# Tuning a nanobody against a Leuconostoc mobile element protein

The target is a mobile element protein from Leuconostoc, possibly just one domain of it, and the binder is a 118-residue nanobody. All structures and binding outcomes here come from computation, not measurement.

Target sequence: MSKYSNEFKLMVVKEWLSGQNSLPELVKKYAINNDHAIREWRDEYLVTDSIGSKNHKSYSPEFKMTVLNYLETHSHSEAARHFAVFPSTTIGNWLRSYRIFGYQVGTAMG

Starting nanobody: QVQLVESGGGLVQPGGSLRLSCAASGFTFSKARFNWYRQVPGQGLEWVTSINTDGEIYYADSVKGRFTVSRDNPKSTVSLQMNSLKPEDTGVYYCMAYRGGRPNGPHWGQGTQVTVSS

Backbone model:
Amino acid sequence: MSKYSNEFKLMVVKEWLSGQNSLPELVKKYAINNDHAIREWRDEYLVTDSIGSKNHKSYSPEFKMTVLNYLETHSHSEAARHFAVFPSTTIGNWLRSYRIFGYQVGTAMG
Amino acid sequence: QVQLVESGGGLVQPGGSLRLSCAASGFTFSKARFNWYRQVPGQGLEWVTSINTDGEIYYADSVKGRFTVSRDNPKSTVSLQMNSLKPEDTGVYYCMAYRGGRPNGPHWGQGTQVTVSS
């Protein structure tokens, strides 16, 4: 799913944190699709000390609902950081599933 | 059982200083990384600084040279020394802890208000 390797994402984030390059400079230098991606990679690294590694997490339905409720007052990026759910497209997938199936008994949220 | 309690916020004039403290309990302090974030009026939550288990420190560009983060493992406390404060530093400051290698969600404090006003 990801267009970039985890090693590449980490390299870009560390260049940003070093202060050598601004975010627009990194977007241009590496031809990255948009700066939101780099901001999310940085959020993941700063919260978890890693990017994309190891964790095929199984999330409970209760936890998913807690995260989705948080979206009533916060962005997807804010929720991803607050709950350490990366990438934020995971939350988008949960929201789409909820909108399609959320009113049905036995809703598959994820 | 896990608690993070921020303190040290207040009202200060531009150019002044404040020292925030984050007291942690309910987990092994030395194994956690800590971040400071701030909720700025009219904006989302902004990352301010991080201090890792190995002592590696990062600062947001907007606070470099003015803020200093530190940790005191024996006292289970993270501190944020804020100097040369500006009105744009106004916000609610939150301490966040995350233990490396664990799938547990991050832990967040309740926040402490910092107001920089002339």

Numbering is sequential along each chain, with no antibody scheme applied. The site is mostly helical, centred on target residues Tyr45 to Asp49, with Leu17 and Arg81 to Ala84 also involved. At the start, the nanobody's CDR1 meets target Leu46 and Asp49, CDR2 meets Leu17 and Tyr45, and CDR3 covers Val47, Thr48 and His82 to Ala84. The framework adds contacts with target Leu17, Leu46, Arg81 and His82.

Every substitution is in the nanobody and is made on the best design so far.

## Design 1

With serine in place of Asn52 and lysines in place of Tyr98, Gly100 and Arg102, predicted binding is weaker than in the starting design. Lys98 still lies against target Val47 and Thr48, and the other new residues make little or no contact. Elsewhere, binder Tyr58 loses its hold on target Tyr45, and binder Arg33 stops packing against target Asp49. No single substitution can be blamed.

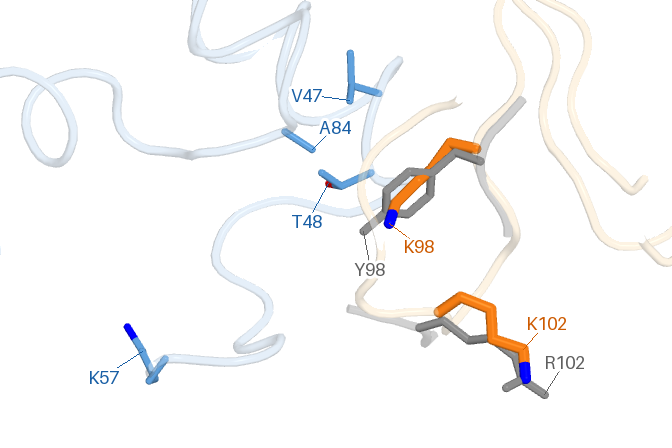
Lysines at 98 and 102 with target Val47, Thr48, Lys57 and Ala84, showing old side chains in gray, new ones in orange and target residues in blue. In every panel, a dashed line is a polar contact in that particular model; the text counts only contacts that most of the models share.

## Design 2

For tyrosine in place of Pro103, the model gives impaired binding. Neither residue at this CDR3 position touches the target steadily, so the contacts do not explain the drop.

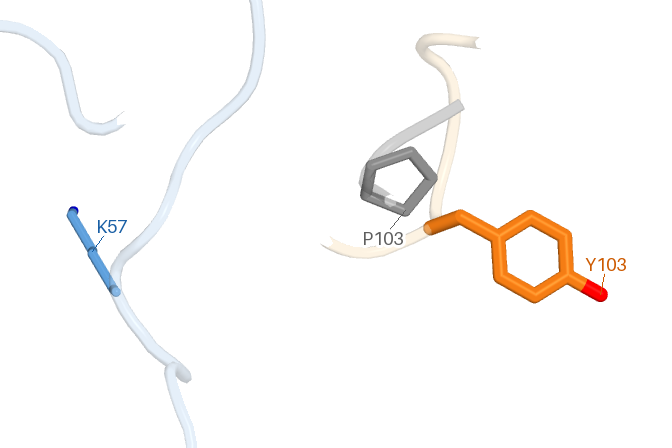
Tyrosine in place of Pro103, with target Lys57.

## Design 3

Threonine in place of Pro106 makes a much looser predicted binder. This CDR3 proline rests on target His82, Phe83 and Ala84. Threonine adds a hydrogen bond to the His82 backbone but loses Phe83. New contacts from binder Arg33 to the target's Tyr45 backbone and binder Pro103 to target Tyr59 apparently do not compensate.

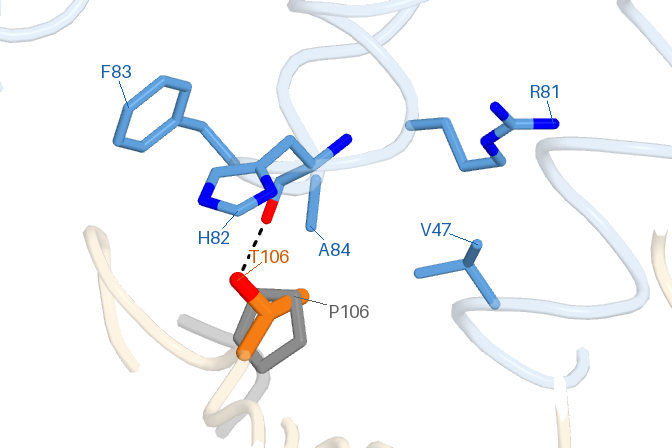
Threonine in place of Pro106, with target His82, Phe83 and Ala84.

## Design 4

With proline in place of Tyr98, predicted binding is much weaker. Proline keeps target Val47 but loses Thr48, and the nanobody shifts. Binder Arg99 gains a backbone hydrogen bond to target Val47, but binder Tyr58 trades target Tyr45 for Ser18, and binder Tyr37 leaves target Arg81. The aromatic ring at 98 may help set the whole pose.

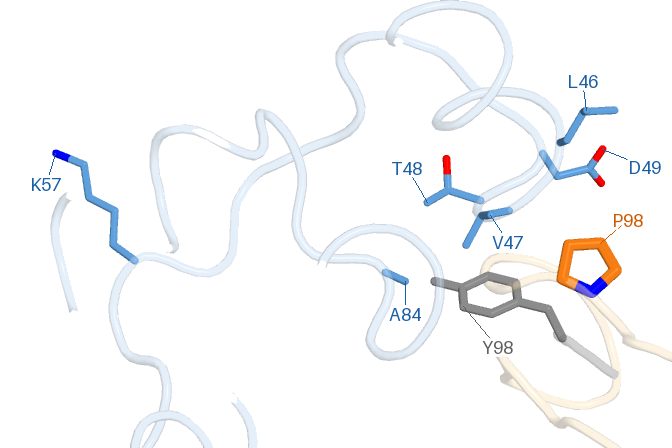
Proline in place of Tyr98, with target Val47, Thr48 and Ala84.

## Design 5

For leucine in place of Pro106, the model gives badly impaired binding. No reliable pose emerges. Taken with threonine, this suggests that branched side chains fit poorly against target His82 to Ala84.

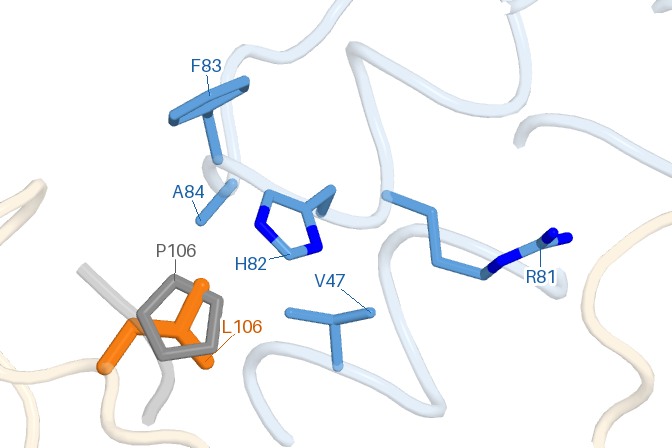
Leucine in place of Pro106, with target His82, Phe83 and Ala84.

## Design 6

Arginine in place of Asn35, phenylalanine in place of Tyr58 and glutamate in place of Pro103 make a far looser predicted binder. Its placement is uncertain. Asn35 hydrogen bonds to the target's Leu46 backbone, where arginine may be too long, and phenylalanine cannot make Tyr58's hydrogen bond to target Tyr45. Either could matter.

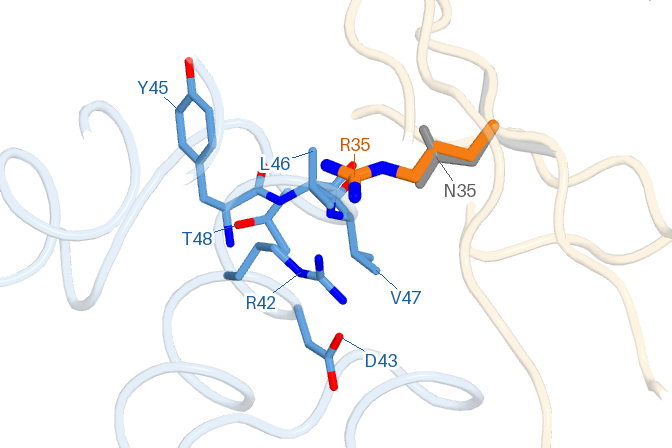
Arginine in place of Asn35, laid onto the earlier pose, with target Tyr45, Leu46 and Val47.

## Design 7

With isoleucine in place of Glu56, predicted binding is stronger, and this becomes the best design so far. The CDR2 glutamate only grazes target Tyr45 and isoleucine makes no steady contact, so the gain looks indirect. Removing a negative charge may help, since the site includes target Asp49. In this model, binder Asn52 hydrogen bonds to that aspartate, and binder Tyr98 also reaches target Ala84.

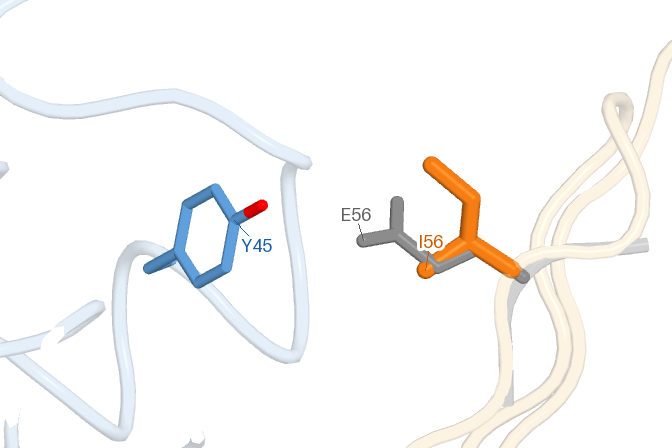
Isoleucine in place of Glu56, with target Tyr45.

## Design 8

For serine in place of Asn52, lysines in place of Tyr98 and Arg102, and proline in place of Asn104, the model gives severely impaired binding. The complex has no dependable pose. Positions 102 and 104 had little or no contact, so likelier causes are losing Asn52's hydrogen bond to target Asp49 or the ring over target Val47, Thr48 and Ala84.

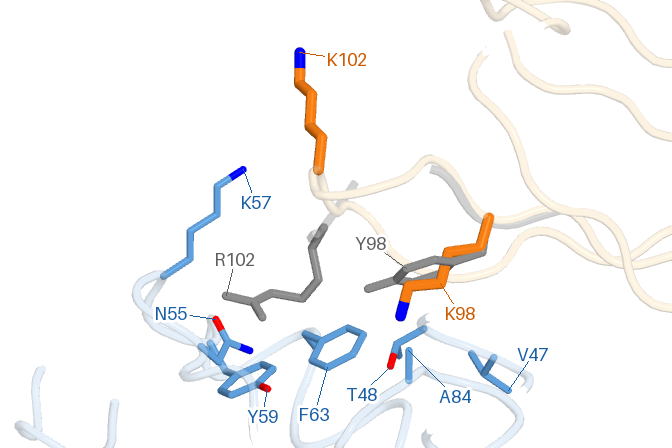
Lysines at 98 and 102, laid onto the earlier pose, with target Val47, Thr48, Lys57 and Ala84.

## Design 9

Tryptophan in place of Tyr58 makes a much looser predicted binder. The tyrosine packs against target Leu17 and Tyr45 and hydrogen bonds to the latter. The larger ring may not settle among these CDR2 neighbours, though there is no trustworthy pose to check.

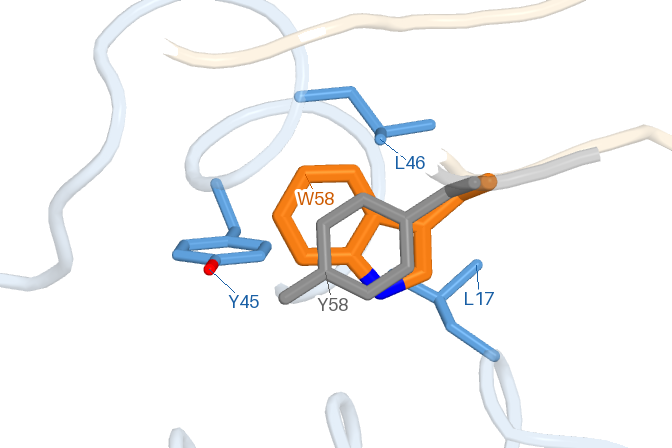
Tryptophan in place of Tyr58, with target Leu17, Tyr45 and Leu46.

## Design 10

With serine in place of Asn52, glutamate in place of Ile56 and lysine in place of Tyr98, predicted binding is far weaker. The model finds no convincing arrangement. This undoes the gain at 56 and repeats the pair at 52 and 98 from designs 1 and 8. A charged lysine plausibly suits target Val47 and Ala84 less well than a ring does.

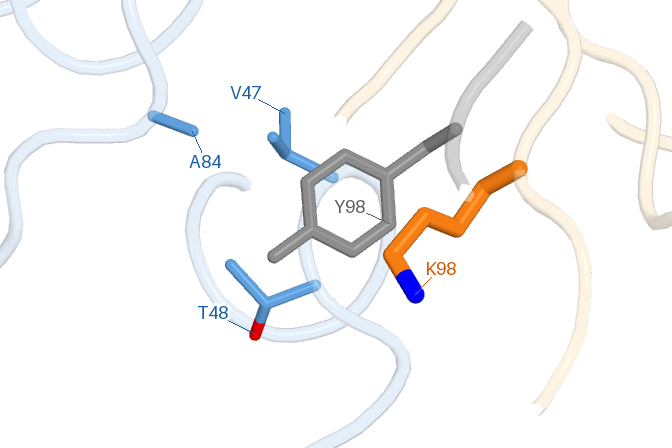
Lysine in place of Tyr98, with target Val47, Thr48 and Ala84.

## Design 11

For glycine in place of Ser50, arginine in place of Tyr58 and valine in place of Met96, the model gives greatly impaired binding. The pose is unresolved. Ser50 only brushes target Leu46, but the other substitutions remove the ring against target Leu17 and Tyr45 and shorten a side chain resting on target Val47, probably costing hydrophobic contact.

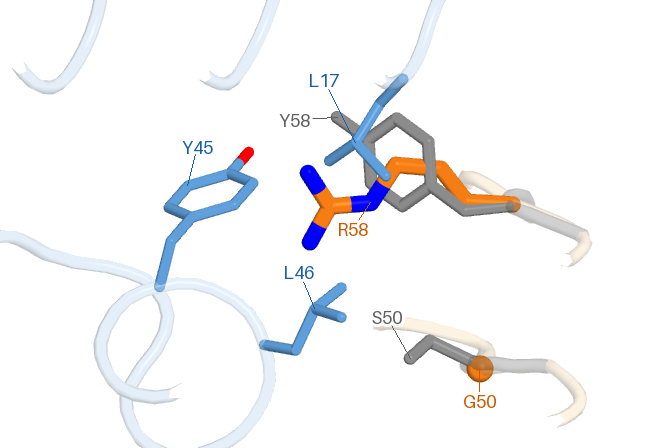
Arginine at 58 and glycine at 50, laid onto the earlier pose, with target Leu17, Tyr45 and Leu46.

## Design 12

Lysine in place of Gly100, glutamate in place of Arg102 and leucine in place of Pro106 make a far looser predicted binder. Lys100 just grazes target Asp49, and Glu102 makes no steady contact. Leu106 touches target Phe83 and Ala84 but not His82. It is the main suspect, given its result alone in design 5.

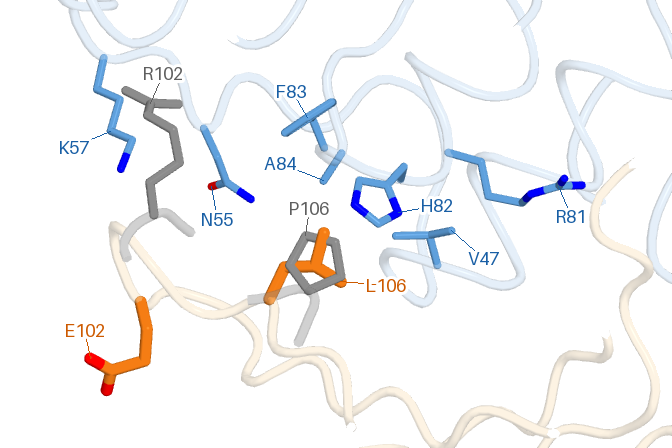
Leucine at 106 and glutamate at 102, with target Lys57, His82, Phe83 and Ala84.

## Design 13

With glutamate in place of Asn52, aspartate in place of Tyr58 and glutamine in place of Tyr98, predicted binding is much weaker. No clear pose is found. Both packing rings give way to polar groups, and glutamate could repel target Asp49, which Asn52 hydrogen bonds to.

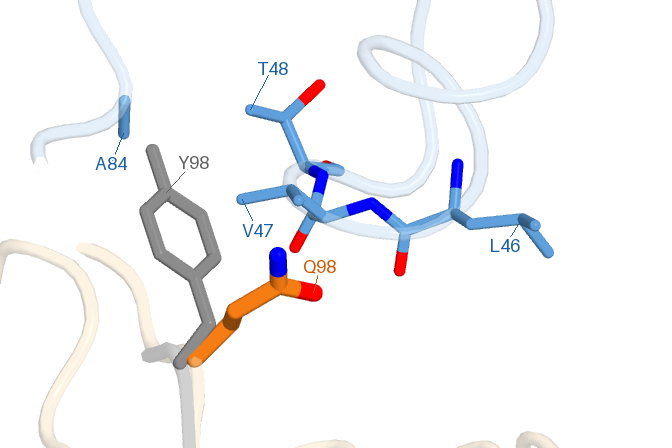
Glutamine in place of Tyr98, laid onto the earlier pose, with target Val47, Thr48 and Ala84.

## Design 14

For isoleucine in place of Ser50, leucine in place of Tyr98 and tryptophans in place of Arg102 and Pro106, the model gives heavily impaired binding. It cannot place the nanobody with confidence. Tryptophan may crowd target His82 to Ala84, and leucine lacks the flat face that covers target Val47 and Thr48, but neither is tested alone.

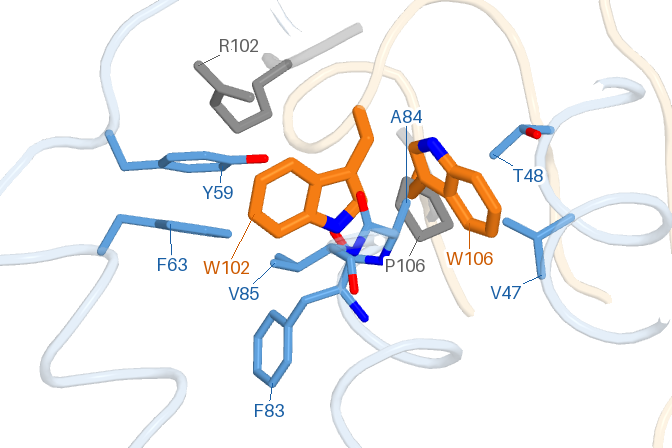
Tryptophans at 102 and 106, laid onto the earlier pose, with target Tyr59, Phe63, Phe83 and Ala84.

## Design 15

Lysine in place of Ser50, serine in place of Asn52 and tryptophan in place of Tyr58 make a tighter predicted binder, now the best design so far. Where Ser50 only brushed target Leu46, lysine packs against it, hydrogen bonds to its backbone and forms a salt bridge with target Asp49. Ser52 gives up the hydrogen bond to that aspartate. Trp58 keeps the tyrosine's contacts and extends to target Lys14 and Ser18, while binder Lys64 gains a hydrogen bond to the target's Leu17 backbone.

The same tryptophan fares badly alone in design 9, so it seems to depend on one or both partners. Perhaps the small serine leaves room for lysine to anchor CDR2.

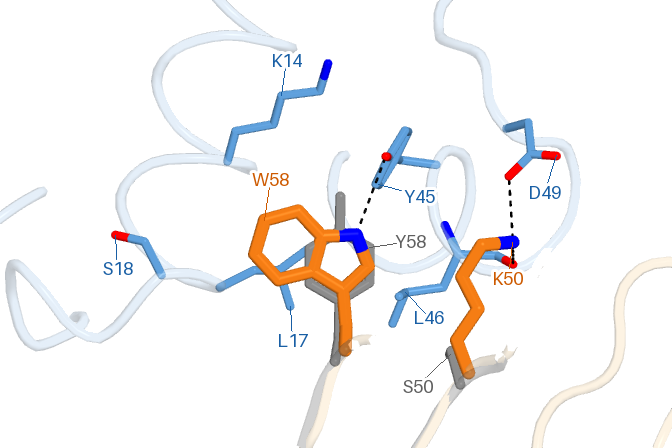
Tryptophan at 58 and lysine at 50, with target Lys14, Leu17, Ser18, Tyr45, Leu46 and Asp49.

## Design 16

With tyrosines in place of Arg33, Ser52 and Arg102, and valine in place of Tyr98, predicted binding is far weaker. No credible pose remains. Tyrosine cannot make Arg33's salt bridge to target Asp49, a ring at 52 may crowd the same spot, and valine probably cannot span target Val47, Thr48 and Ala84.

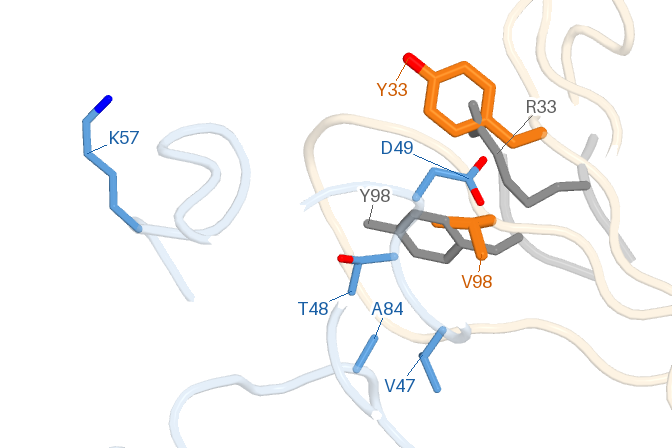
Valine at 98 and tyrosine at 33, with target Val47, Thr48, Asp49 and Ala84.

## Design 17

For valine in place of Asn35, arginine in place of Gly101, leucine in place of Arg102 and valine in place of Pro106, the model gives sharply impaired binding. The binding mode is undetermined. Positions 101 and 102 contribute little contact, so suspicion falls on losing Asn35's hydrogen bond to target Leu46 and putting another branched residue beside target Phe83 and Ala84.

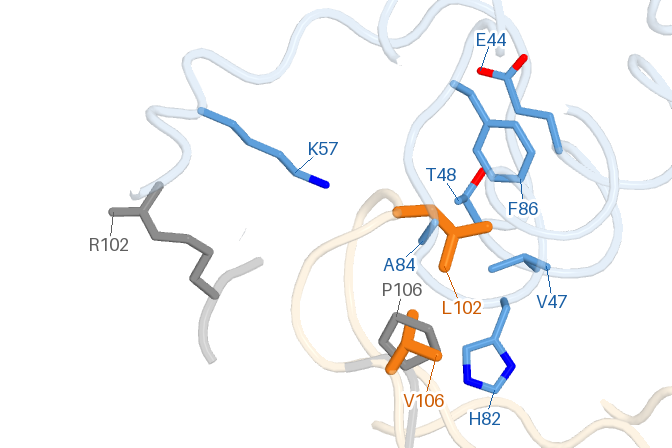
Leucine at 102 and valine at 106, laid onto the earlier pose, with target Lys57, His82 and Ala84.

## Design 18

Phenylalanine in place of Tyr98, glutamate in place of Pro103, tyrosine in place of Asn104 and glycine in place of Pro106 make a tighter predicted binder, which becomes the best design so far. Phe98 keeps target Val47, Thr48 and Ala84, suggesting that the hydroxyl is dispensable. Glu103, like the proline, makes no steady contact.

Unlike the asparagine, Tyr104 engages the target, packing against Tyr59 and Phe63 and hydrogen bonding to the Ser60 backbone. Gly106 trades proline's packing for a backbone-to-backbone hydrogen bond with target Phe83, using an amide hydrogen that proline lacks. Binder Asn35 also now packs against target Leu46. The credit belongs to the set, since no substitution is isolated.

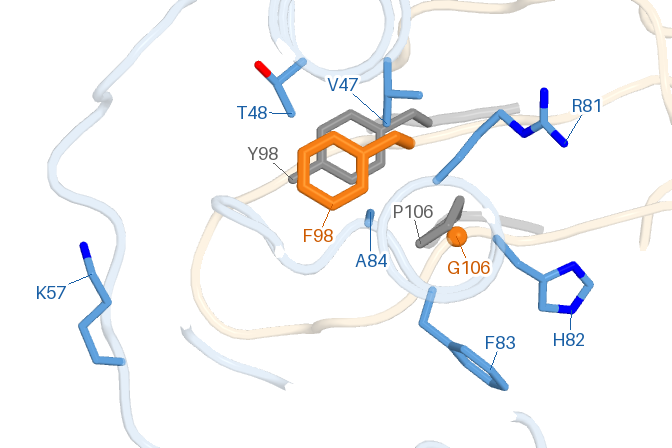
Phenylalanine at 98 and glycine at 106, with target Val47, Thr48, Phe83 and Ala84.

## Design 19

With lysine in place of Arg33, phenylalanine in place of Tyr104 and histidine in place of Gly105, predicted binding is much weaker. The pose is no longer reliable. Lysine may pair with target Asp49 less well than arginine, phenylalanine lacks the hydroxyl that probably bonds to target Ser60, and histidine adds bulk where glycine skims target Phe63, Phe83 and Ala84.

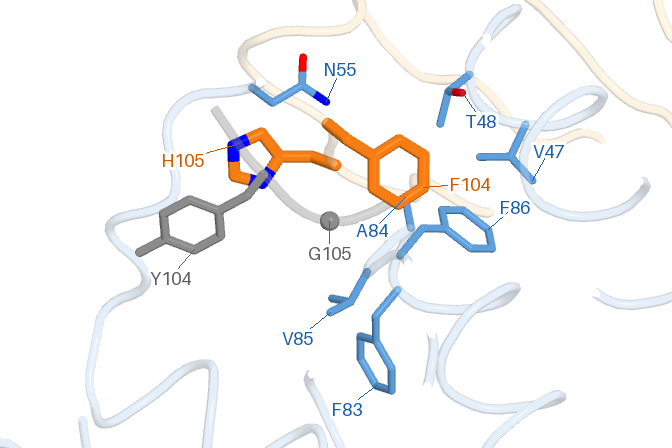
Phenylalanine at 104 and histidine at 105, laid onto the earlier pose, with target Phe83, Ala84 and Val85.

## What this target wants

The best overall is design 18, which carries the substitutions from designs 7 and 15. It is predicted to bind far better than the start, with a confidently modelled interface.

Final nanobody: QVQLVESGGGLVQPGGSLRLSCAASGFTFSKARFNWYRQVPGQGLEWVTKISTDGIIWYADSVKGRFTVSRDNPKSTVSLQMNSLKPEDTGVYYCMAFRGGREYGGHWGQGTQVTVSS

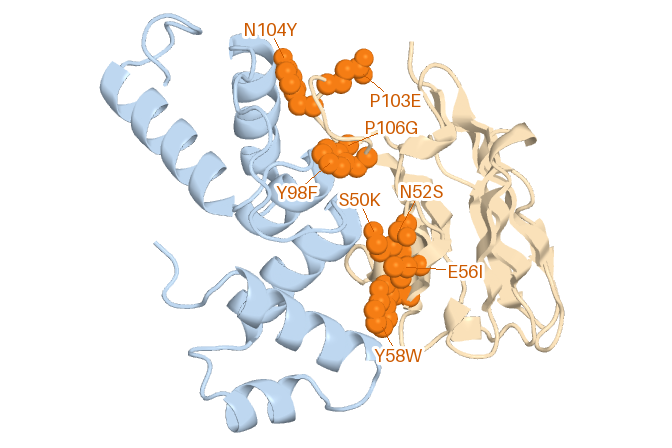
The final complex, with the target in pale blue, the nanobody in pale orange and side chains that differ from the start as orange spheres.

The predictions favor positive charge at target Asp49, supplied by binder Arg33 and Lys50, and hydrogen bonds to the target's Leu46 backbone from binder Asn35 and Lys50. They favor aromatic rings at binder positions 58 (against target Leu17 and Tyr45), 98 (over target Val47, Thr48 and Ala84) and 104 (against target Tyr59 and Phe63). Tryptophan at 58 is favored only alongside Lys50 and Ser52. Position 106 does best as glycine or proline, and isoleucine beats glutamate at 56. Binder Tyr37, Leu45, Trp47, Lys64, Met96 and Trp108 complete the interface.

The predictions argue against branched or bulky side chains at 106, non-aromatic residues at 58 or 98, and replacing Arg33 or Asn35. Much of that evidence comes from combined substitutions, so the firmest single-residue warnings are threonine or leucine at 106, proline at 98, and tryptophan at 58 without its partners.